A phenylalanine near the start of the target chain offers an aromatic ring to the binder's second helix, while a nearby target strand pairs with the binder's fourth strand. The target is a leucine-rich repeat-containing N-terminal plant-type domain-containing protein from Pentapetalae, possibly just one domain of it, and the binder is a 78-residue minibinder.

Target sequence: MFQFDISKVKVSKTVNLLDLNHNGITGSIPVQWTQLSLQSFNASYNRLCGPIPKGGDLQRFDAYAYLHNKCLCGAPLQRCK

Starting binder: MLEPLRRLARSGRIRPVNIDGREYYAYEFRRGNNRAYILVSADGSQLRIIPVPIDEKDAEEFGREFQRELQEFLREFQ

Predicted complex (target, then binder):
Amino acid sequence: MFQFDISKVKVSKTVNLLDLNHNGITGSIPVQWTQLSLQSFNASYNRLCGPIPKGGDLQRFDAYAYLHNKCLCGAPLQRCK
Amino acid sequence: MLEPLRRLARSGRIRPVNIDGREYYAYEFRRGNNRAYILVSADGSQLRIIPVPIDEKDAEEFGREFQRELQEFLREFQ
């Protein structure tokens, strides 16, 4: 299994396109990413889990940006249980 | 933010590439037969991690090393 855990990775605030699709990335989406001004985001086809952080632009992306992960929840996906 | 990219290019750690008329810097992290690529656009606004198959037997160690390298790489842009 790919052991690349994204949960603690910070991204520069100058970034407005973040494309991580098809990488087998694990962990949760960092809350720090709510501080970014993203125009494009794709985390589909990974092994991410946990709530999509509230705030910033993350919950406003299409569900296709999050599809095919392990256990993501929260808008635009189903509510977290 | 341009100065960290120029520093890395001078050190030989990244290479300029042109994709569909846009210039990117491509960083390659390699261990044995395993590789991982990070693409950053020349203006620093786009970050991509490029999917590359890795040997399953090495996935755990390679992933840990790549995570550390990625964090160090991204710290240069903070």
């Amino acid at each position: 299994m790919f052991q690349f855990d994204i949960s603690k990775v910070k991204v520069s605030k100058t970034v407005n396109l973040l494309d991580l699709n098809h990488n087998g990335i694990t962990g949760s989406i960092p809350v720090q990413w709510t501080q970014l001004s993203l125009q494009s985001f794709n985390a589909s086809y990974n092994r991410l889990c946990g709530p999509i952080p509230k705030g910033g632009d993350l919950q406003r992306f299409d569900a296709y940006a999050y599809l095919h992960n392990k256990c993501l929840c929260g808008a635009p996906l189903q509510r977290c249980k | 933010m341009l100065e960290p990219l120029r520093r890395l290019a001078r050190s030989g750690r990244i290479r300029p590439v042109n994709i569909d008329g846009r210039e990117y810097y491509a960083y390659e992290f390699r261990r044995g037969n395993n590789r991982a690529y990070i693409l950053v656009s020349a203006d620093g606004s786009q970050l991509r991690i490029i999917p590359v198959p890795i040997d399953e037997k090495d996935a755990e160690e390679f992933g840990r090393e790549f995570q550390r390298e990625l964090q160090e790489f991204l710290r240069e842009f903070q």

Every structure here, like every gain, loss or lack of change, is a computational estimate rather than a measurement. Each candidate is compared with the parent, the best design up to that point. Mutations are always in the binder.

## Candidate 1

Loop residue Ser45 makes backbone hydrogen bonds with the target's Asn16 and Leu17. What is serine 45 to threonine likely to do to binding?

Result: Likely nothing, and the parent stays. Thr45 keeps the same bonds, which need no particular side chain.

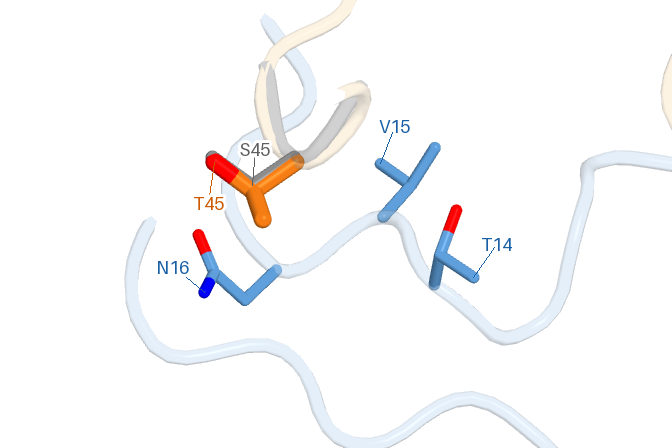
Serine 45 to threonine near Thr14, Val15 and Asn16, with the old side chain gray, the new one orange and target residues blue. Here and below, any dashes link polar atoms that lie close in one sampled model; only those that persist from model to model count as bonds in the text.

## Candidate 2

The backbone of loop residue Gly44 hydrogen-bonds to the target's Thr14. Characterise the effect of glycine 44 to leucine.

Result: Neutral: predicted binding is essentially unaltered, and the parent stays. Leu44 keeps the bond but adds no packing. Elsewhere, the binder's Glu56 gains a hydrogen bond to the target's Met1 backbone, without evident benefit.

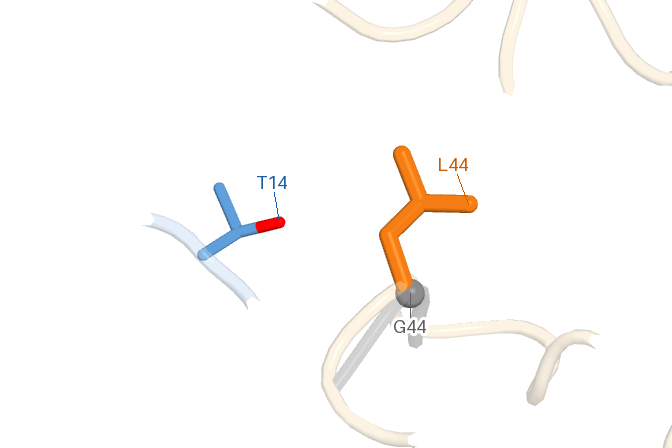
Glycine 44 to leucine beside the target's Thr14.

## Candidate 3

Arg48, in the fourth strand, lies against the target's Leu17 and Asp19 and forms a salt bridge with the latter. Evaluate arginine 48 to lysine: better binder, worse binder, or equivalent?

Result: Equivalent in the prediction, so arginine stays. Lys48 touches both residues but lacks the salt bridge. A positive charge near Asp19 may be enough.

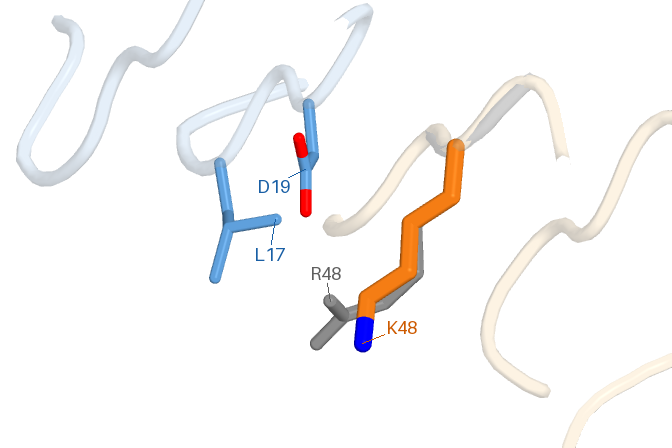
Arginine 48 to lysine with the target's Leu17 and Asp19.

## Candidate 4

Arg48 pairs with the target's Asp19, while the binder's terminal Gln78 only grazes the target's Lys10, Val11 and Ser12. What are arginine 48 to glutamate and glutamine 78 to leucine likely to do together?

Result: Likely diminish binding greatly, and both are dropped. The binder can no longer be placed on the target with confidence. Repulsion between Glu48 and Asp19 is a plausible cause, although neither mutation is tested alone.

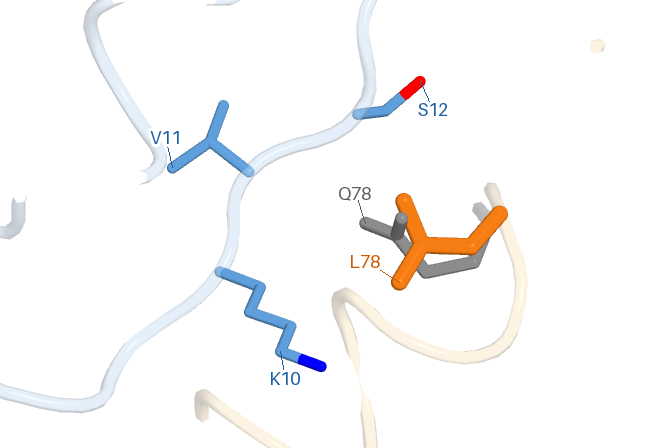
Glutamine 78 to leucine near the target's Lys10, Val11 and Ser12.

## Candidate 5

Pro51, in the fourth strand, rests on the target's His22, and Gln71, in the second helix, brushes the target's Lys8 and Val9. Characterise the joint effect of proline 51 to isoleucine and glutamine 71 to isoleucine.

Result: Favourable: predicted binding improves, and this becomes the parent. Ile51 packs against the target's Phe4 and Asn23, and its backbone hydrogen-bonds to Asn23. Ile71 and the binder's Leu70 settle on Val9, and the binder's Arg64 gains a backbone bond with the target's Gln3. The binder's Gly44 loses its bond to Thr14, and its Ile49 and Ile54 stop packing on Asn23 and Phe2, respectively.

Extra hydrophobic burial probably helps, as may the backbone NH that proline lacks. Neither mutation can be credited separately.

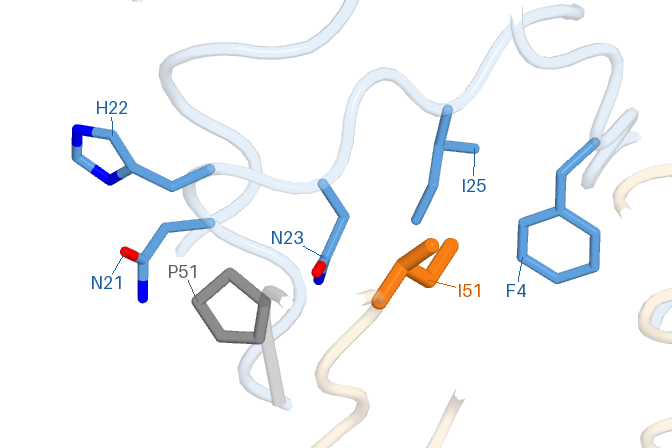
Proline 51 to isoleucine among the target's Phe4, Asn21, His22, Asn23 and Ile25.

## Candidate 6

In the second helix, Glu56 has no lasting target contact and Phe66 sits against the target's Phe4. Evaluate glutamate 56 to valine with phenylalanine 66 to tyrosine: better, worse, or equivalent?

Result: A worse binder by prediction, so both are dropped. Val56 stays clear of the target, Tyr66 still meets Phe4, and the Gly44 bond returns. These contacts do not explain the decline. A hydroxyl in a hydrophobic patch or valine's poor fit to helices could each contribute.

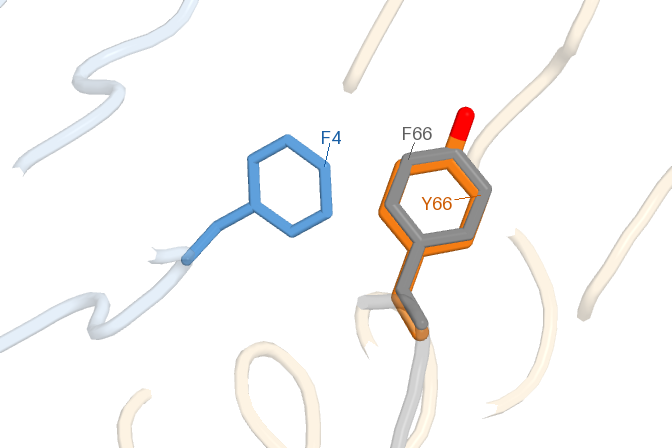
Phenylalanine 66 to tyrosine against the target's Phe4.

## Candidate 7

In the same helix, Gly63 skims the target's Phe2, Gln3 and Phe4, while Gln67 packs against Phe4 and Asp5 and hydrogen-bonds to the Asp5 backbone. What are glycine 63 to leucine and glutamine 67 to histidine likely to do?

Result: Likely diminish binding greatly, and the parent stays. Leu63 finds no stable contact, and His67 retains only Phe4. Although the Gly44 bond returns, the binder's Glu60 and Arg64 lose Gln3, and its Phe62 loses Phe2. Leucine may crowd out the target's N-terminal segment, or histidine may fail to anchor it as glutamine does.

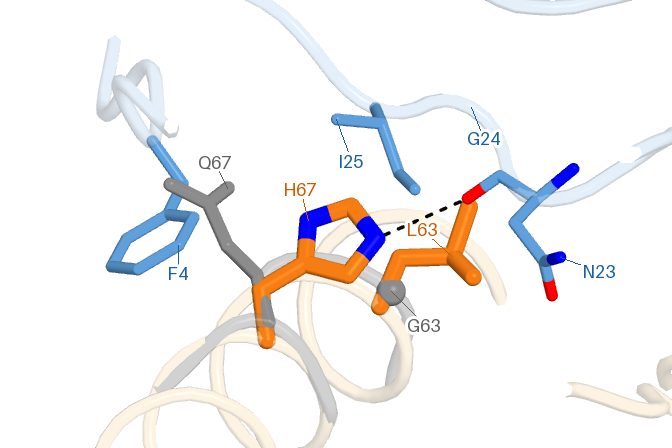
Glycine 63 to leucine and glutamine 67 to histidine, with the old binder overlaid on the new pose, near the target's Phe4, Asn23, Gly24 and Ile25.

## Candidate 8

Ile50, in the fourth strand, makes only glancing contact with the target's Asn23. Characterise the effect of isoleucine 50 to valine.

Result: Neutral: modelled binding holds steady, and isoleucine stays. Val50 is equally marginal to the interface, and both branched residues suit a strand.

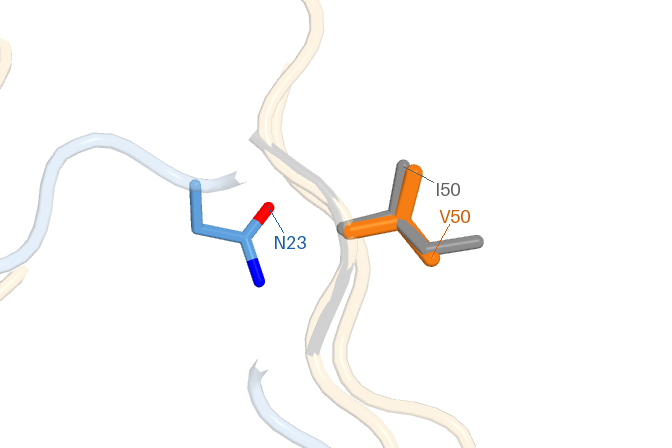
Isoleucine 50 to valine near the target's Asn23.

## Candidate 9

Phe77, late in the second helix, hydrogen-bonds through its backbone to the target's Ser12. Evaluate phenylalanine 77 to tryptophan: better, worse, or equivalent?

Result: Equivalent as computed, so the parent stays. Trp77 trades that bond for packing on the target's Ser12 and Val15, the binder's Gln78 also meets Ser12, and the Gly44 bond returns. More contact does not guarantee a better prediction.

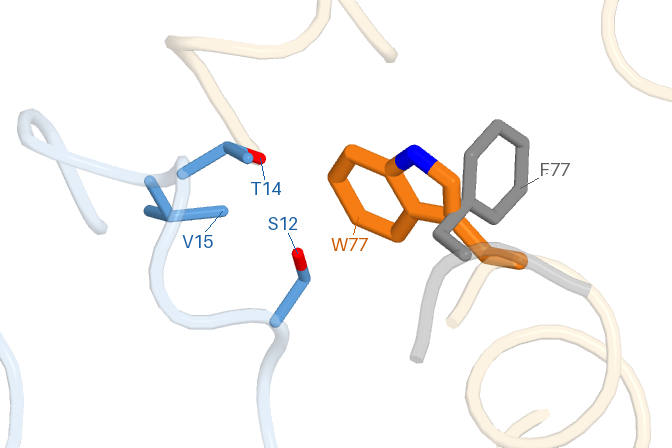
Phenylalanine 77 to tryptophan by the target's Ser12, Thr14 and Val15.

## Candidate 10

Asn34, in the third strand, has no persistent contact with the target. What is asparagine 34 to phenylalanine likely to do to binding?

Result: Likely diminish it, and the mutation is dropped. Phe34 does not engage the target either, so contacts offer no explanation. The bulky ring may disturb the binder's own fold.

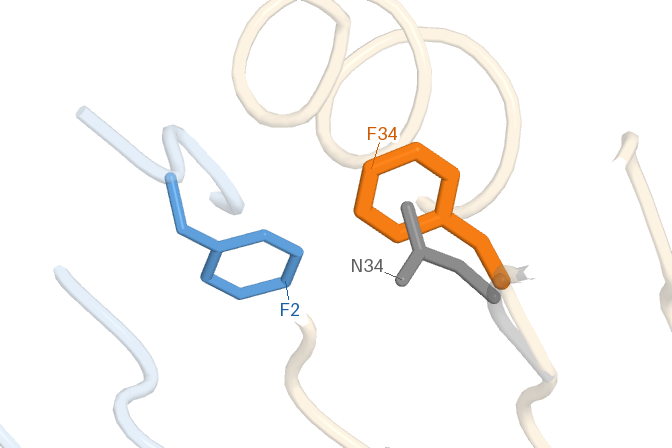
Asparagine 34 to phenylalanine, shown with the target's Phe2.

## Candidate 11

Ala59, in the second helix, touches the target's Phe2. Characterise the effect of alanine 59 to leucine.

Result: Neutral: expected binding is about the same, and alanine stays. Leu59 meets the same ring, which suggests room for bulk but no need for it.

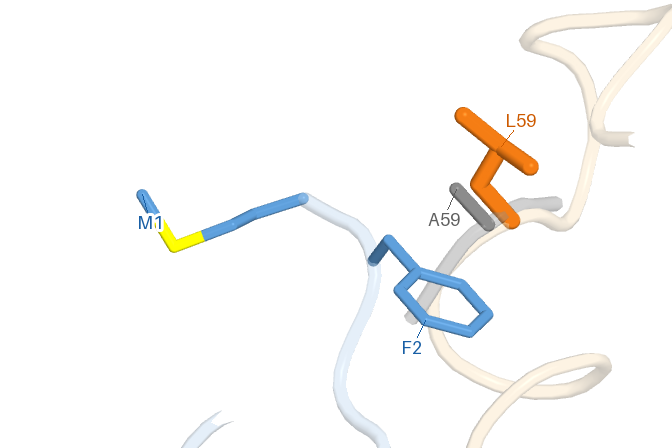
Alanine 59 to leucine near the target's Met1 and Phe2.

## Candidate 12

Gln46, in the fourth strand, leans on the target's Leu17. Evaluate glutamine 46 to aspartate: better, worse, or equivalent?

Result: Equivalent in the model, so the parent stays. Asp46 still touches Leu17, and its shorter, negative side chain appears to be tolerated.

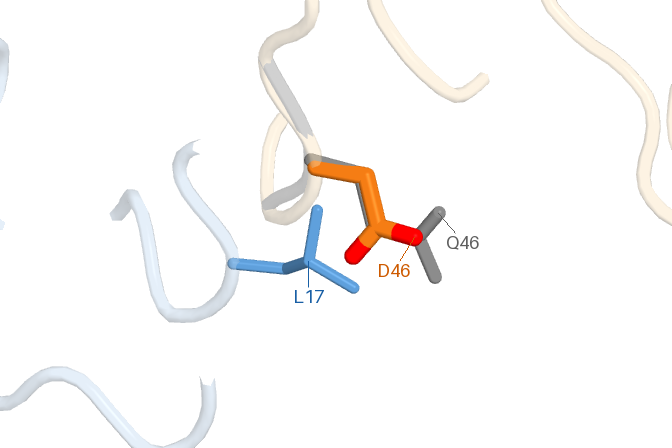
Glutamine 46 to aspartate beside the target's Leu17.

## Candidate 13

The parent still has Gln46 against the target's Leu17. What is glutamine 46 to arginine likely to do to binding?

Result: Likely enhance it, and this becomes the parent. Arg46 packs on Leu17, and the Gly44 bond to Thr14 returns. That bond also returns in candidates that fare no better, so it is a weak explanation. Arginine's long chain may cover Leu17 more fully. Charge alone is less convincing, since aspartate carries no predicted penalty.

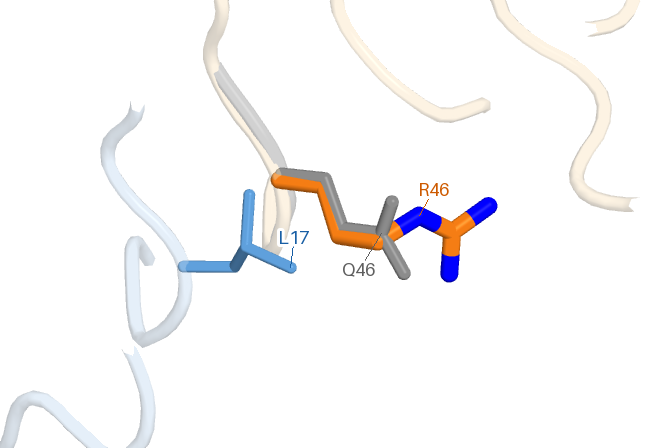
Glutamine 46 to arginine beside the target's Leu17.

## Candidate 14

In this parent, Arg48 lies against the target's Asp19 and forms a salt bridge with it. Characterise the effect of arginine 48 to phenylalanine.

Result: Unfavourable: predicted binding suffers, and arginine stays. Phe48 touches Leu17 and Asp19 but cannot offset the acid's charge. Lysine also lacks the bridge yet is tolerated, so the positive charge itself seems to matter.

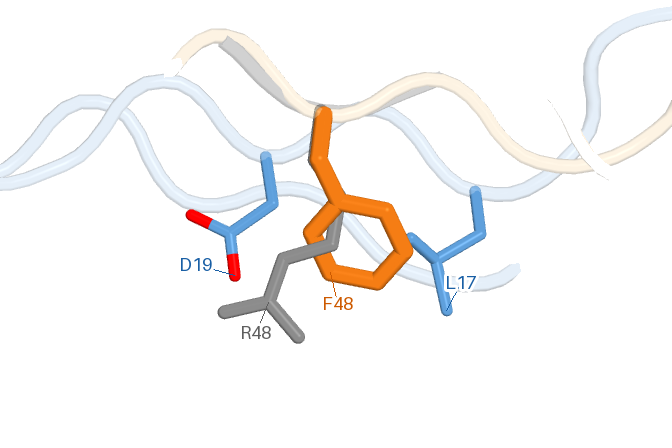
Arginine 48 to phenylalanine with the target's Leu17 and Asp19.

## Candidate 15

The binder's Phe66 rests against the target's Phe4. Evaluate phenylalanine 66 to methionine: better, worse, or equivalent?

Result: A worse binder as modelled, so phenylalanine stays. Met66 still reaches Phe4, but the binder's Arg48 loses its salt bridge. A flexible chain probably supports this patch less well than a rigid, nonpolar ring, a reading consistent with the earlier tyrosine candidate.

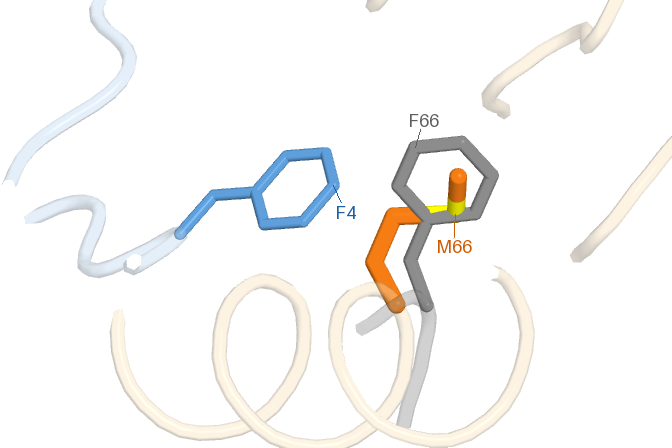
Phenylalanine 66 to methionine against the target's Phe4.

## Candidate 16

Val52, in the loop after the fourth strand, has no regular target contact. What is valine 52 to lysine likely to do to binding?

Result: Likely enhance it, and this becomes the parent. Lys52 also stays off the target, and the binder's Phe62 loses contact with the target's Phe2, so the interface does not account for the gain. A charged residue may simply suit this loop better.

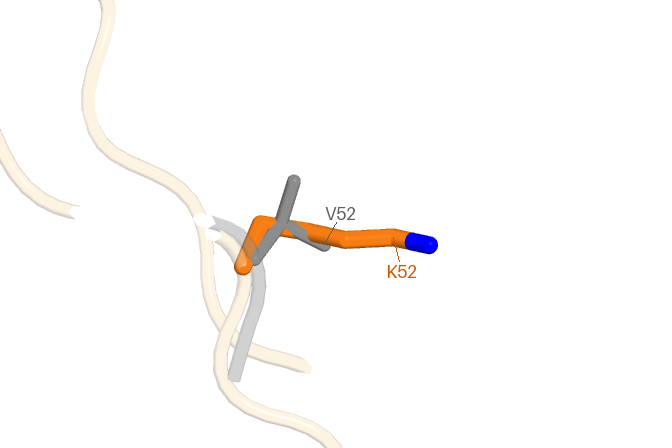
Valine 52 to lysine, with no target residue close enough to draw.

## Candidate 17

Ile50 grazes the target's Asn23, and loop residue Ile54 now touches the target's Phe2. Characterise the joint effect of isoleucine 50 to valine and isoleucine 54 to lysine.

Result: Neutral: computed binding is much the same, and neither is kept. Val50 remains peripheral and Lys54 leaves Phe2, so that contact appears dispensable.

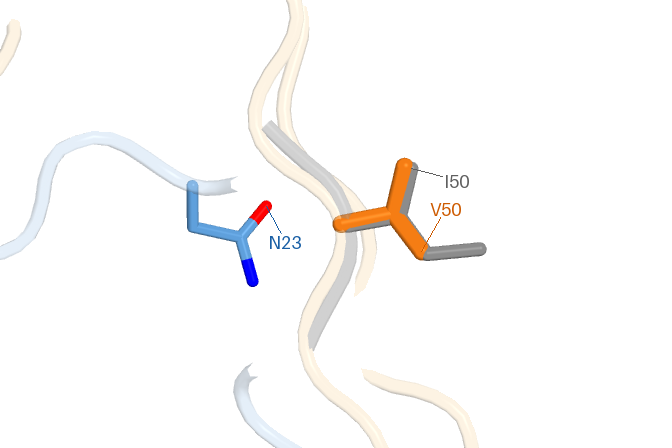
Isoleucine 50 to valine near the target's Asn23.

## Candidate 18

The binder's Arg22, in the second strand, reaches the target's Leu17. Evaluate arginine 22 to leucine: better, worse, or equivalent?

Result: Equivalent by prediction, so arginine stays. The shorter Leu22 holds no target contact. The loss may matter little because the binder's Arg46 also covers Leu17.

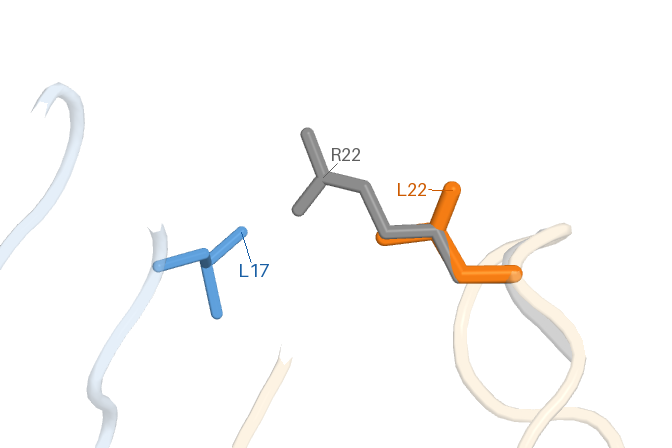
Arginine 22 to leucine near the target's Leu17.

## Candidate 19

Ile50 still only brushes the target's Asn23. What is isoleucine 50 to valine, alone on the current parent, likely to do to binding?

Result: Likely nothing, and the parent stays. Val50 makes the same slight contact, suggesting again that the missing methyl group hardly matters.

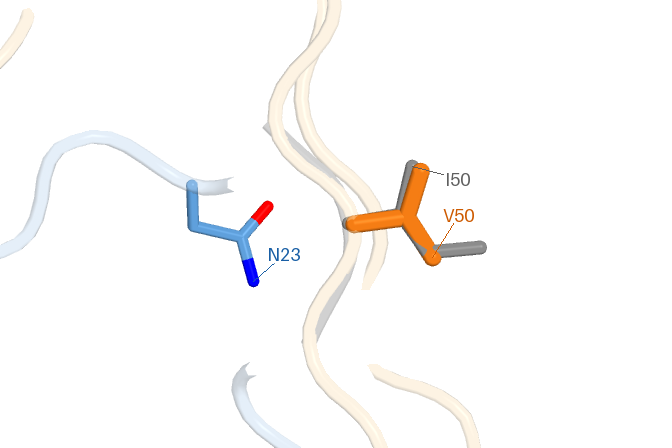
Isoleucine 50 to valine, shown with the target's Asn23.

## The overall best design

Candidate 16 is the best, with a confidently modelled interface and far better predicted binding than the start. It carries glutamine 46 to arginine, proline 51 to isoleucine, valine 52 to lysine and glutamine 71 to isoleucine.

Final binder: MLEPLRRLARSGRIRPVNIDGREYYAYEFRRGNNRAYILVSADGSRLRIIIKPIDEKDAEEFGREFQRELIEFLREFQ

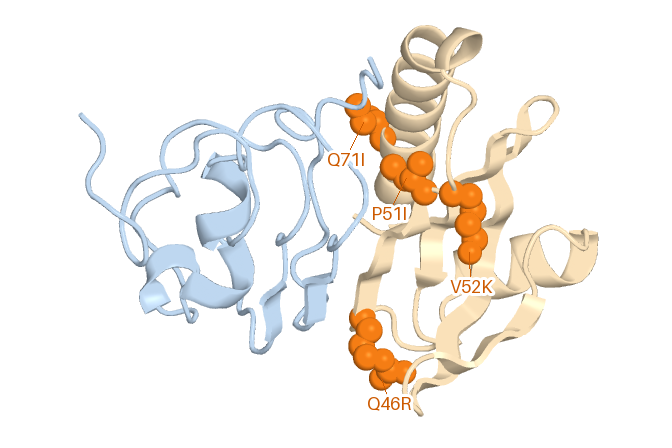
The final complex, with the target pale blue, the binder pale orange and side chains that differ from the start as orange spheres.

## What this target wants

Along the strand, the predictions favour backbone pairing of binder residues 45, 47 and 49 with the target's Asn16, Leu17 and Asp19. The binder's Leu47 supplies hydrophobic packing against the target's Val11, Val15 and Leu18, as Ile49 does against Leu20. Position 48 does best with a positive side chain facing Asp19, and position 46 with arginine over Leu17.

Around the target's N-terminal segment, they favour nonpolar side chains: Phe66 and Leu70 on Phe4, and the jointly introduced Ile51 and Ile71, which end up on Phe2 and Asn23 and on Lys8 and Val9, respectively. Tiny Gly63 and hydrogen-bonding Gln67 are best kept together. Away from the interface, lysine is preferred to valine at 52, while the substitutions tried at 22, 44, 45, 50, 54, 59 and 77 make little predicted difference.

The predictions argue against phenylalanine at 34 or 48 and methionine at 66. They also disfavour three combinations in which blame cannot be divided: Val56 with Tyr66 and, most strongly, Glu48 with Leu78 and Leu63 with His67.